Mutations in a minibinder against an Achromobacter coil containing protein

A binder for this site must cover a long helical surface whose chemistry changes along its length, from nonpolar and aromatic side chains at one end to polar and charged ones at the other. The target is a coil containing protein from Achromobacter, and the binder is an 86-residue design that meets it with two helices. All structures and effects on binding described here come from computation, not from experiment.

Target sequence: MAWAPLVLAAVGGVMQAKGQMDAGRSQQEAANFNAEQDEIEAAQTRQAYREQAEKIRRIGRAQASEARAAYSASGVSIGSGTPVLINEQIQNDTESDAYNTILTGNRRADALEAQAAISRRTGSSMATAGQRGATGSLLSTAGSTYSAWKKNQ

Starting binder: RDDDIIIEIIETIIQLTVTIQNAGQTMARLEQRAQKTIKQVSKQTGGDPEVIRRVRRRLRSRYRRIQRRFQRRIDRLIDRLIRLID

Modelled complex:
């Protein structure tokens, strides 16, 4: 059959196009996997820092309780004056420390999420490059097939 | 006979090109919508990891299902071209 080599050549060009598309898609899948791992780590980081902030709050409550007990043991009223001011200072310092701990966790998680976004964009670009390569291979194959048809006219 | 074979090759290649272009556009839109949905769910749930994980799994399943639909269409067009050898 005089057309068998031409069909084989067309199949070869189409398989090359499929290979280019599949390679771009595979690269995107790898980049998306890496991005997901960074996103998971970001969530874990936020949780770890929230847990640390709760530990800070627990320590602050213990300090406030110890201060109240010390004043009560010395016969000082804990409802007015210096004991109230010291208790408020402990609470304010504790909440400031806990808040800054949470902010640090959020900032670090945001950096991981930014890295993940870059990975996803890079993977999308690789998939697009694969599609464009496949389109070029298909157009080249069509051009070769058309030239062979013209020669047989 | 020979002209019919060449015409079928060219037509199949054109259909493949359109299908690949449509797949690229569709999958890109689907990815962008998935990312927007994850952001909205995270905002609504305060970043609840379990809810986000479930939504990601559902969106990934839809993405793969549609991707497989395009792959089957591409495979059928390739098979059509291969049958010209037989």
């Amino acid at each position: 059959m005089a057309w068998a080599p031409l069909v084989l050549a067309a199949v070869g060009g189409v398989m090359q196009a499929k290979g280019q598309m599949d390679a771009g898609r595979s690269q995107q899948e790898a980049a998306n996997f890496n991005a997901e791992q960074d996103e998971i780590e970001a969530a874990q980081t936020r949780q770890a820092y929230r847990e640390q902030a709760e530990k800070i709050r627990r320590i602050g409550r213990a300090q406030a309780s110890e201060a109240r007990a010390a004043y009560s043991a010395s016969g000082v009223s804990i409802g007015s004056g210096t004991p109230v001011l010291i208790n408020e200072q402990i609470q304010n310092d504790t909440e400031s420390d806990a808040y800054n701990t949470i902010l640090t966790g959020n900032r670090r998680a945001d950096a991981l999420e930014a890295q993940a976004a870059i990975s996803r964009r890079t993977g999308s670009s690789m998939a697009t490059a694969g599609q464009r390569g496949a389109t070029g291979s298909l157009l080249s194959t069509a051009g070769s097939t058309y030239s062979a048809w013209k020669k047989n006219q | 006979r020979d002209d019919d074979i060449i015409i079928e090759i060219i037509e199949t290649i054109i259909q493949l090109t359109v299908t690949i272009q449509n797949a690229g556009q569709t999958m890109a839109r689907l990815e962008q919508r998935a990312q927007k949905t994850i952001k909205q769910v995270s905002k609504q749930t305060g970043g609840d990891p379990e809810v986000i994980r479930r939504v990601r799994r559902r969106l990934r399943s839809r993405y793969r299902r549609i991707q497989r639909r395009f792959q089957r269409r591409i495979d059928r067009l390739i098979d059509r071209l291969i049958r010209l050898i037989d």

Each mutant is made from the best design so far and compared with it. Mutations always refer to the binder.

The I9P mutant is a poorer predicted binder. In the first helix, I9 lies against target V7 and T145, whereas the mutant cannot be placed reliably. Proline lacks a backbone NH and probably disturbs the helix. The starting design is kept.

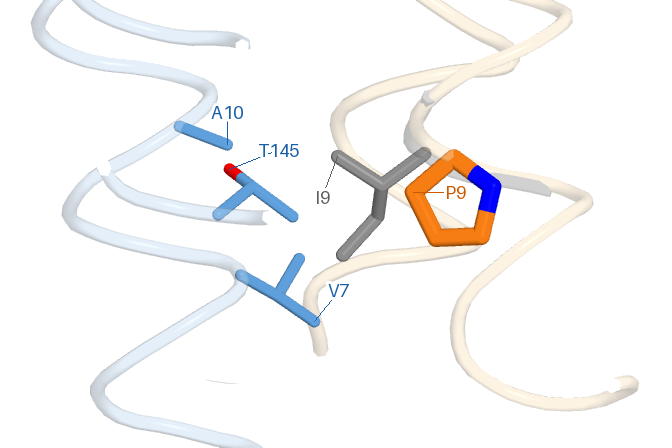
I9P laid onto the earlier design's pose near target V7, A10 and T145, with the old side chain gray, the new one orange and target residues blue. Here and below, any dashes link polar atoms that lie close in one sampled model; some don't hold up in repeat predictions, and the text doesn't count them.

With I6P, I10Y, E31D and R60Q, predicted affinity decreases. Originally I6 contacts target L6, T145 and W149, I10 meets target T145 and Y146, E31 grazes target N32, and R60 pairs with target E36. The mutant's pose is uncertain. A helical proline is a plausible cause, but it is not isolated, and the set is dropped.

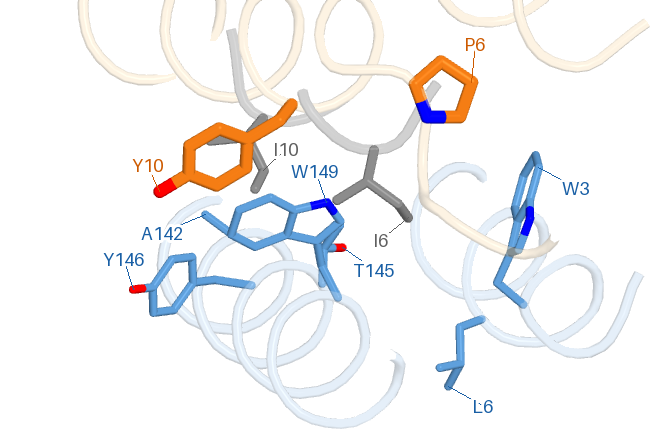
I6P and I10Y near target W3, L6, T145, Y146 and W149.

I13V leaves predicted affinity about the same and is not kept. Valine shortens a first-helix side chain that rests on target L138, T141 and A142. No dependable pose emerges, so this is weak evidence that the position tolerates it.

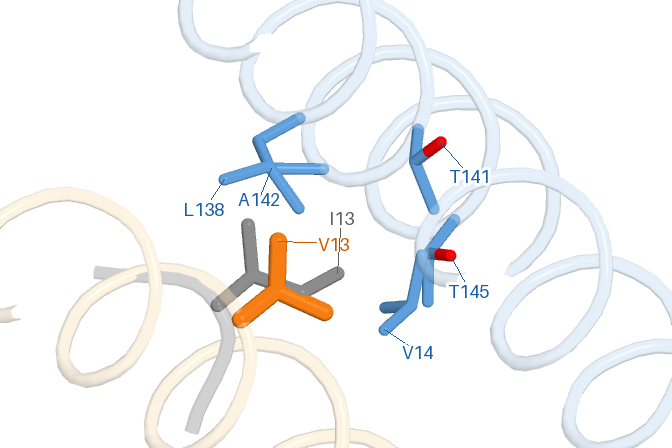
I13V near target L138, T141 and A142.

Combining L16E, I82A, L84A and I85V makes little difference to predicted affinity. The mutations charge or trim nonpolar side chains: L16 faces target V14 and L138, while the other three, ending the second helix, cover target V7, L8 and V11. With the mutant's placement unresolved, the contacts cannot explain the result. The starting design stays.

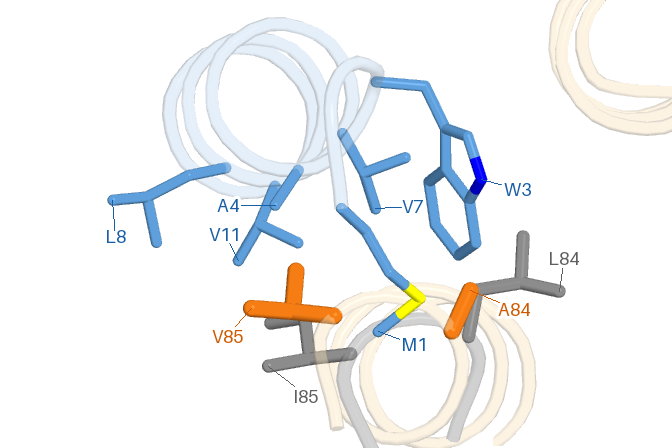
I85V and L84A near target V7, L8 and V11.

For E31D with L81F, predicted affinity increases greatly. In the second helix, L81 contacts target V11 and V14, and F81 also reaches A10. Residue 31 only brushes the target, at N32 before and S124 after. Binder T17 and Q21 gain contacts with target L139 and T135, although I9, I13 and L16 lose others. A broad ring covering small nonpolar residues is the likelier explanation, but neither mutation is tested alone. Both are carried forward.

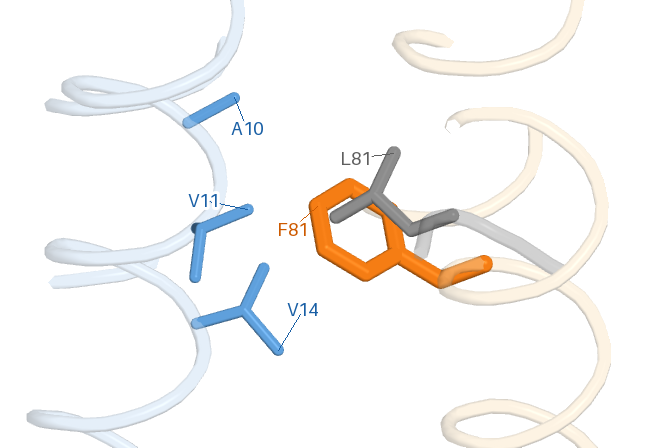
L81F near target A10, V11 and V14.

I78F gives a better predicted binder. Roughly a turn from F81, I78 touches target K18, and phenylalanine adds V14. The ring probably bridges the valine and the nonpolar stem of the lysine. Elsewhere, binder R53 gains a salt bridge to target E113, and binder Y63 loses its hydrogen bond to target Q28. This becomes the best design so far.

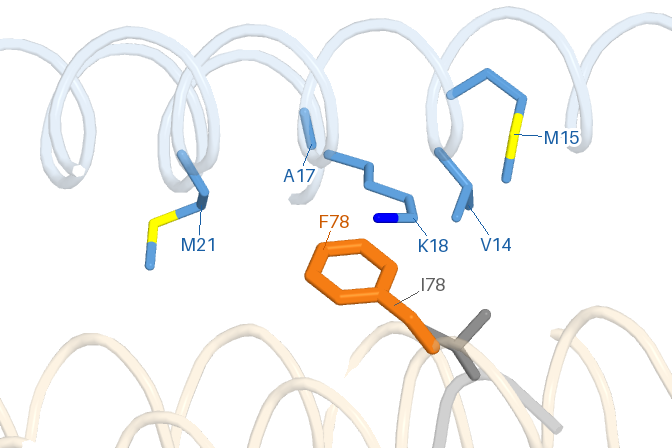
I78F near target V14, K18 and M21.

Q25N with I85V has no clear effect on predicted affinity. Neither amide at binder position 25 makes a lasting contact, and V85 still meets target V7 and V11, suggesting that the smaller side chain suffices. Neither is kept.

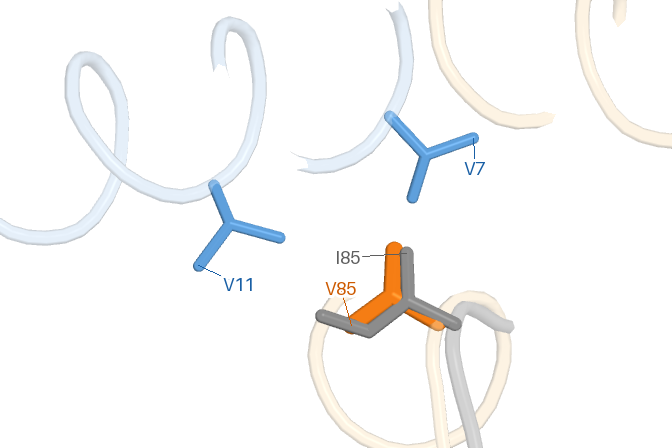
I85V near target V7 and V11.

Predicted affinity holds steady with D2P, which is set aside. Proline gives up the aspartate's hydrogen bond to target W3 but still lies against that residue. At the start of a helix, its missing NH probably costs little.

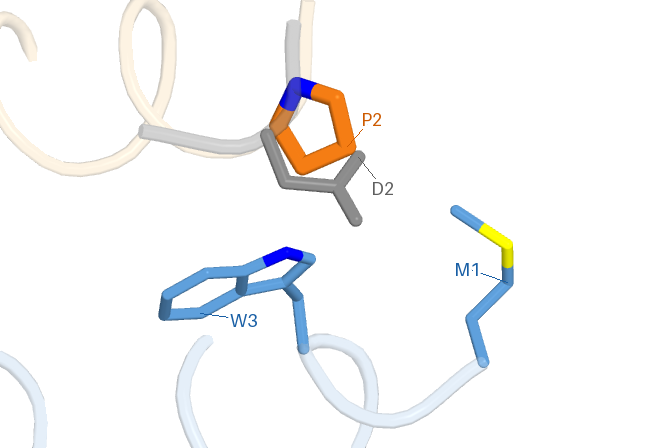
D2P near target M1 and W3.

The mutant carrying Q21N, K36E, Q71E and F78I is a poorer predicted binder and is discarded. N21 largely withdraws from target T135, position 36 stays out of contact, and E71 forms a salt bridge with target R25. I78 retains target K18 but loses V14. Because this reverses the favorable I78F, loss of the ring probably contributes.

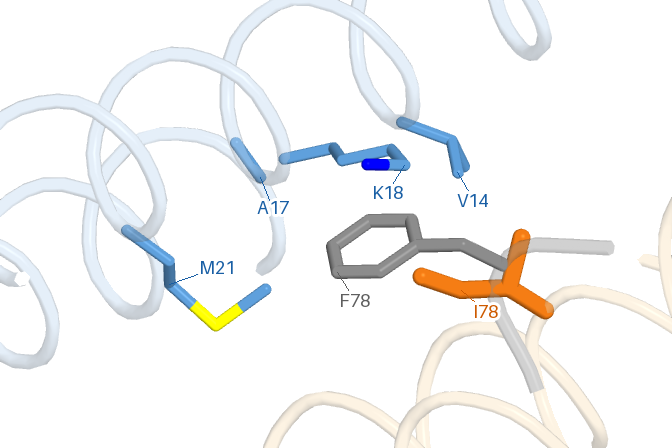
F78I near target V14, K18 and M21.

R53Q with R64G leaves predicted affinity essentially unchanged. Both arginines lie in the second helix. R53 pairs with target E113 but is also near target R46, and R64 is near target R120. The mutations remove attraction and repulsion together, which may balance out. They are not retained.

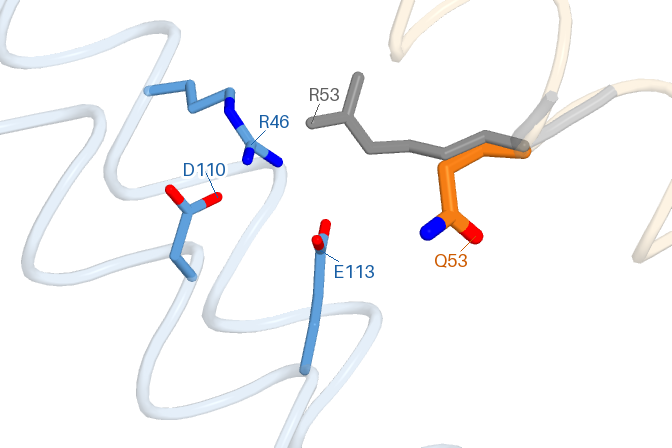
R53Q near target R46, D110 and E113.

With I7A, L16V, I20A and Q67N, predicted affinity decreases sharply. Beforehand, I7 contacts target W149, L16 target L138, and I20 target M21 and Q131, while Q67 hydrogen bonds to target Q28. All four side chains shrink, and the mutant has no reliable placement. Lost packing along the first helix is a reasonable inference, though no single mutation can be blamed. The set is dropped.

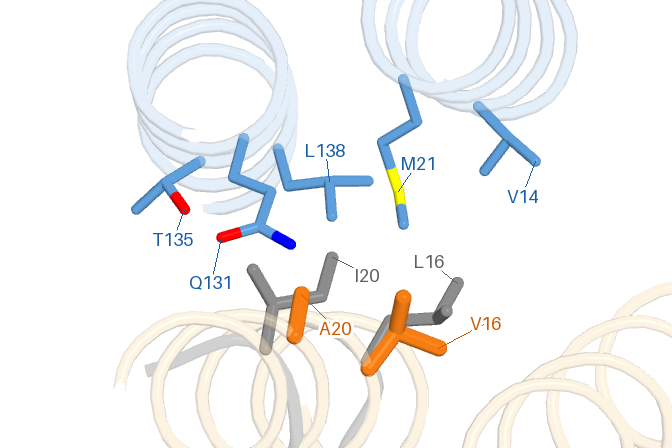
I20A and L16V near target M21, Q131 and L138.

The I20V and R60Q pair yields a comparable predicted binder and is not adopted. V20 keeps target M21 and Q131 and adds L138, so a branched nonpolar side chain still appears to fit. Q60 loses the salt bridge to target E39 but also the like-charge approach to target R120, perhaps an even trade.

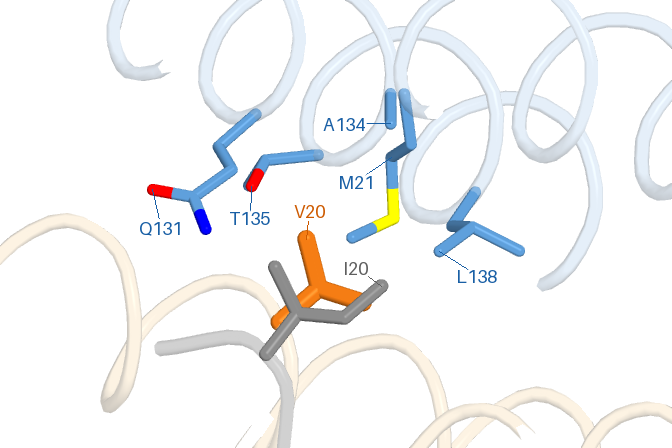
I20V near target M21, Q131 and L138.

Q71E barely alters predicted affinity. The glutamate adds a salt bridge to the existing contact with target R25, but sits near target E29, whose repulsion may cancel the benefit. Q71 stays.

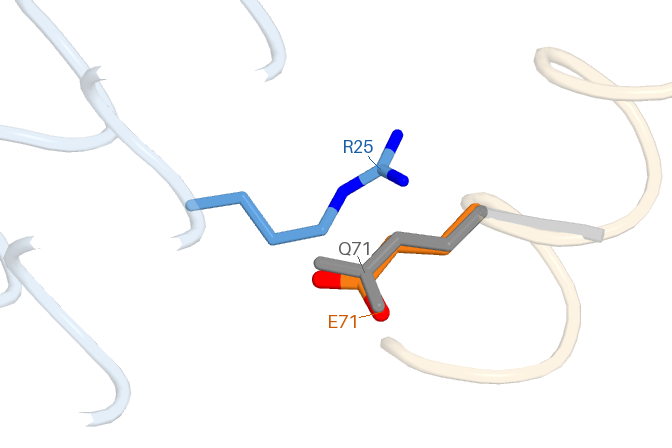
Q71E near target R25.

I20K makes a much poorer predicted binder and is rejected. Isoleucine sits against target M21 and Q131, while the lysine mutant yields no trustworthy pose. Given that valine is tolerated, the likely problem is a long, charged side chain in an enclosed, uncharged spot.

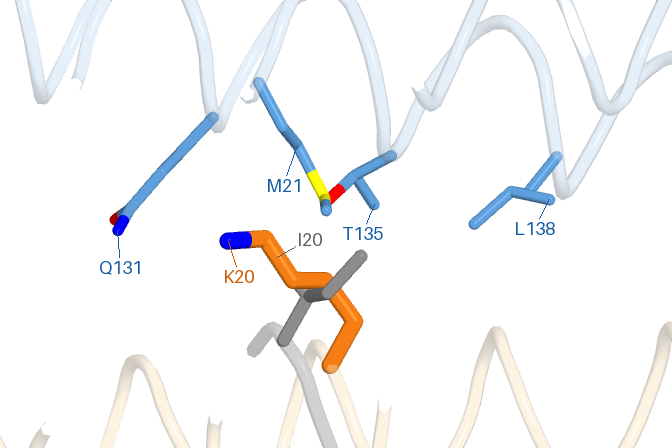
I20K near target M21, Q131, T135 and L138.

With R53Q alone, predicted affinity remains similar. Glutamine has no persistent target contact, giving up both the pairing with target E113 and the proximity to target R46. The arginine thus seems to offer little net benefit, though it stays in place.

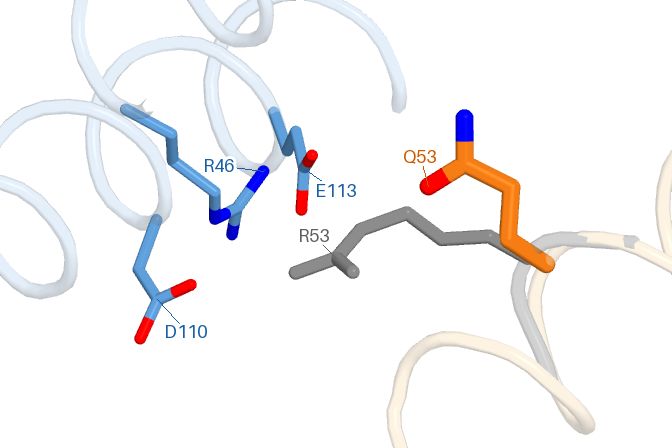
R53Q near target R46, D110 and E113.

For D2P, G24A, Q25N and Q35D together, predicted affinity increases. P2 again rests on target W3. Farther along the first helix, G24 scarcely reaches target Q131, whereas A24 contacts both Q131 and R132. Two positions previously out of contact now engage, with N25 hydrogen bonding to target R132 and D35 forming a salt bridge with target R121. D2P alone and Q25N with I85V make no clear difference, which points toward the helix-favoring A24, the acidic D35 or a joint effect. All four are carried forward.

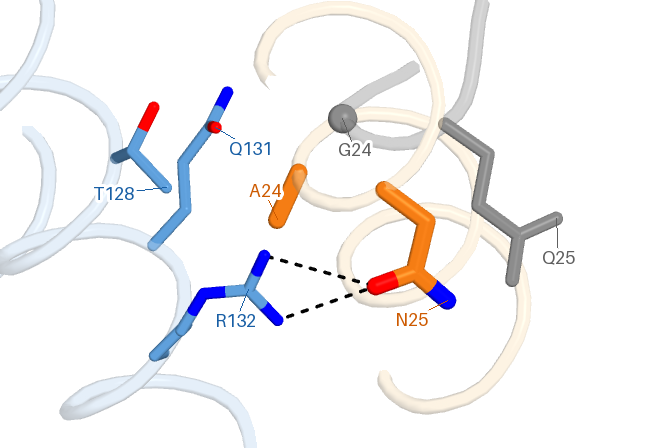
G24A and Q25N near target T128, Q131 and R132.

I13F, R56Y, F81L and I85F produce a far poorer predicted binder. F13 adds target A10 and T141, F85 adds target A10 and V14, and Y56 settles on target A117, which arginine only skims. L81 keeps target V14 but loses V11. The added contacts do not explain the decline. Loss of the ring at 81 or crowding by the new rings may, and the set is discarded.

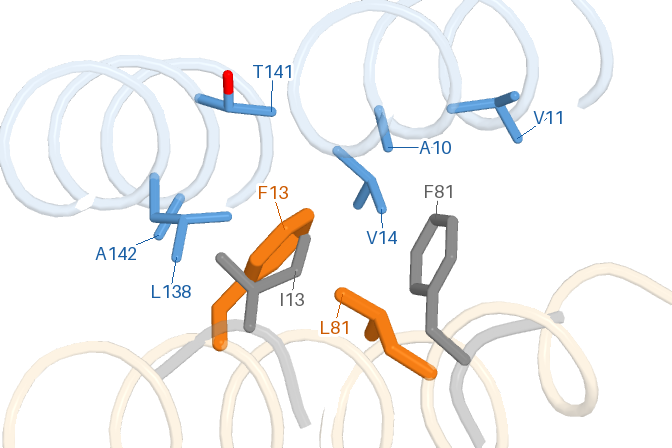
I13F and F81L near target A10, V11, V14, L138 and T141.

With D31N, R60K, Q71N and I82L, predicted affinity is about level. N31 trades a salt bridge with target R121 for hydrogen bonds to R121 and S124. K60 preserves the pairing with target E39, N71 still hydrogen bonds to target R25, and residue 82 remains marginal to target M15. These conservative exchanges largely preserve the chemistry, and none is kept.

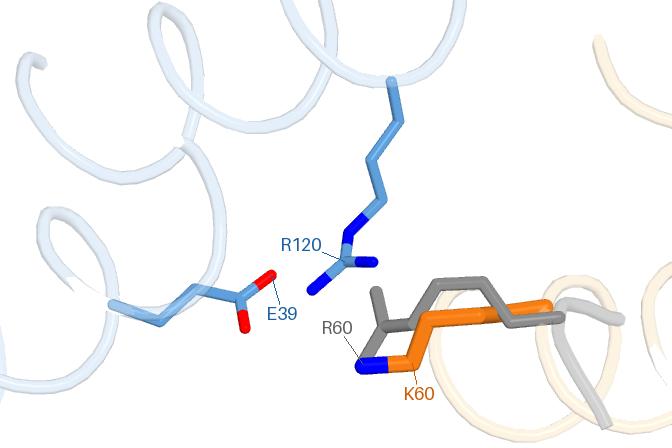
R60K near target E39 and R120.

The best design overall carries D2P, G24A, Q25N, E31D, Q35D, I78F and L81F. It is a far better predicted binder than the start, with a confidently modelled interface.

Final binder: RPDDIIIEIIETIIQLTVTIQNAANTMARLDQRADKTIKQVSKQTGGDPEVIRRVRRRLRSRYRRIQRRFQRRIDRLFDRFIRLID

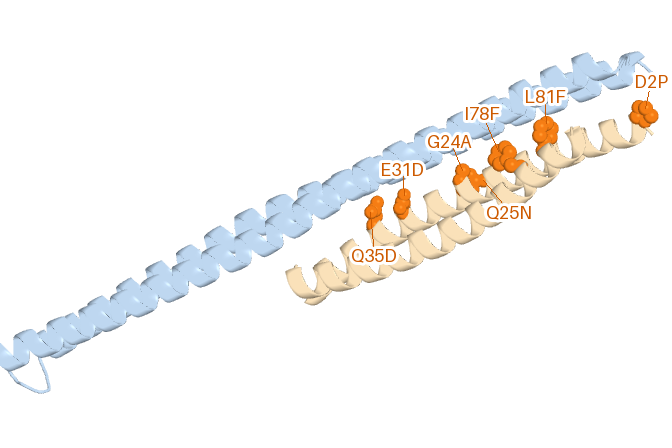
The final complex, with the target pale blue, the binder pale orange and side chains that differ from the start as orange spheres.

The predictions favor phenylalanine at binder positions 78 and 81, covering target V11, V14, K18 and M21, although only position 78 is tested alone. Aliphatic binder residues I6, I7, I10, I13 and L16 line the first helix against the target surface from W3 and W149 to L138. Position 20 suits isoleucine or valine, and valine can also serve at 85.

Toward the polar end, the favored combination places binder A24 and N25 beside target Q131 and R132, and binder D31 and D35 beside target R121. Salt bridges from binder positions 53, 60 and 71 bring little predicted gain, perhaps because each has a like charge nearby. The predictions argue against proline within the first helix, lysine at 20, trimming several packing residues at once, and sets of mutations that give up the rings at 78 or 81.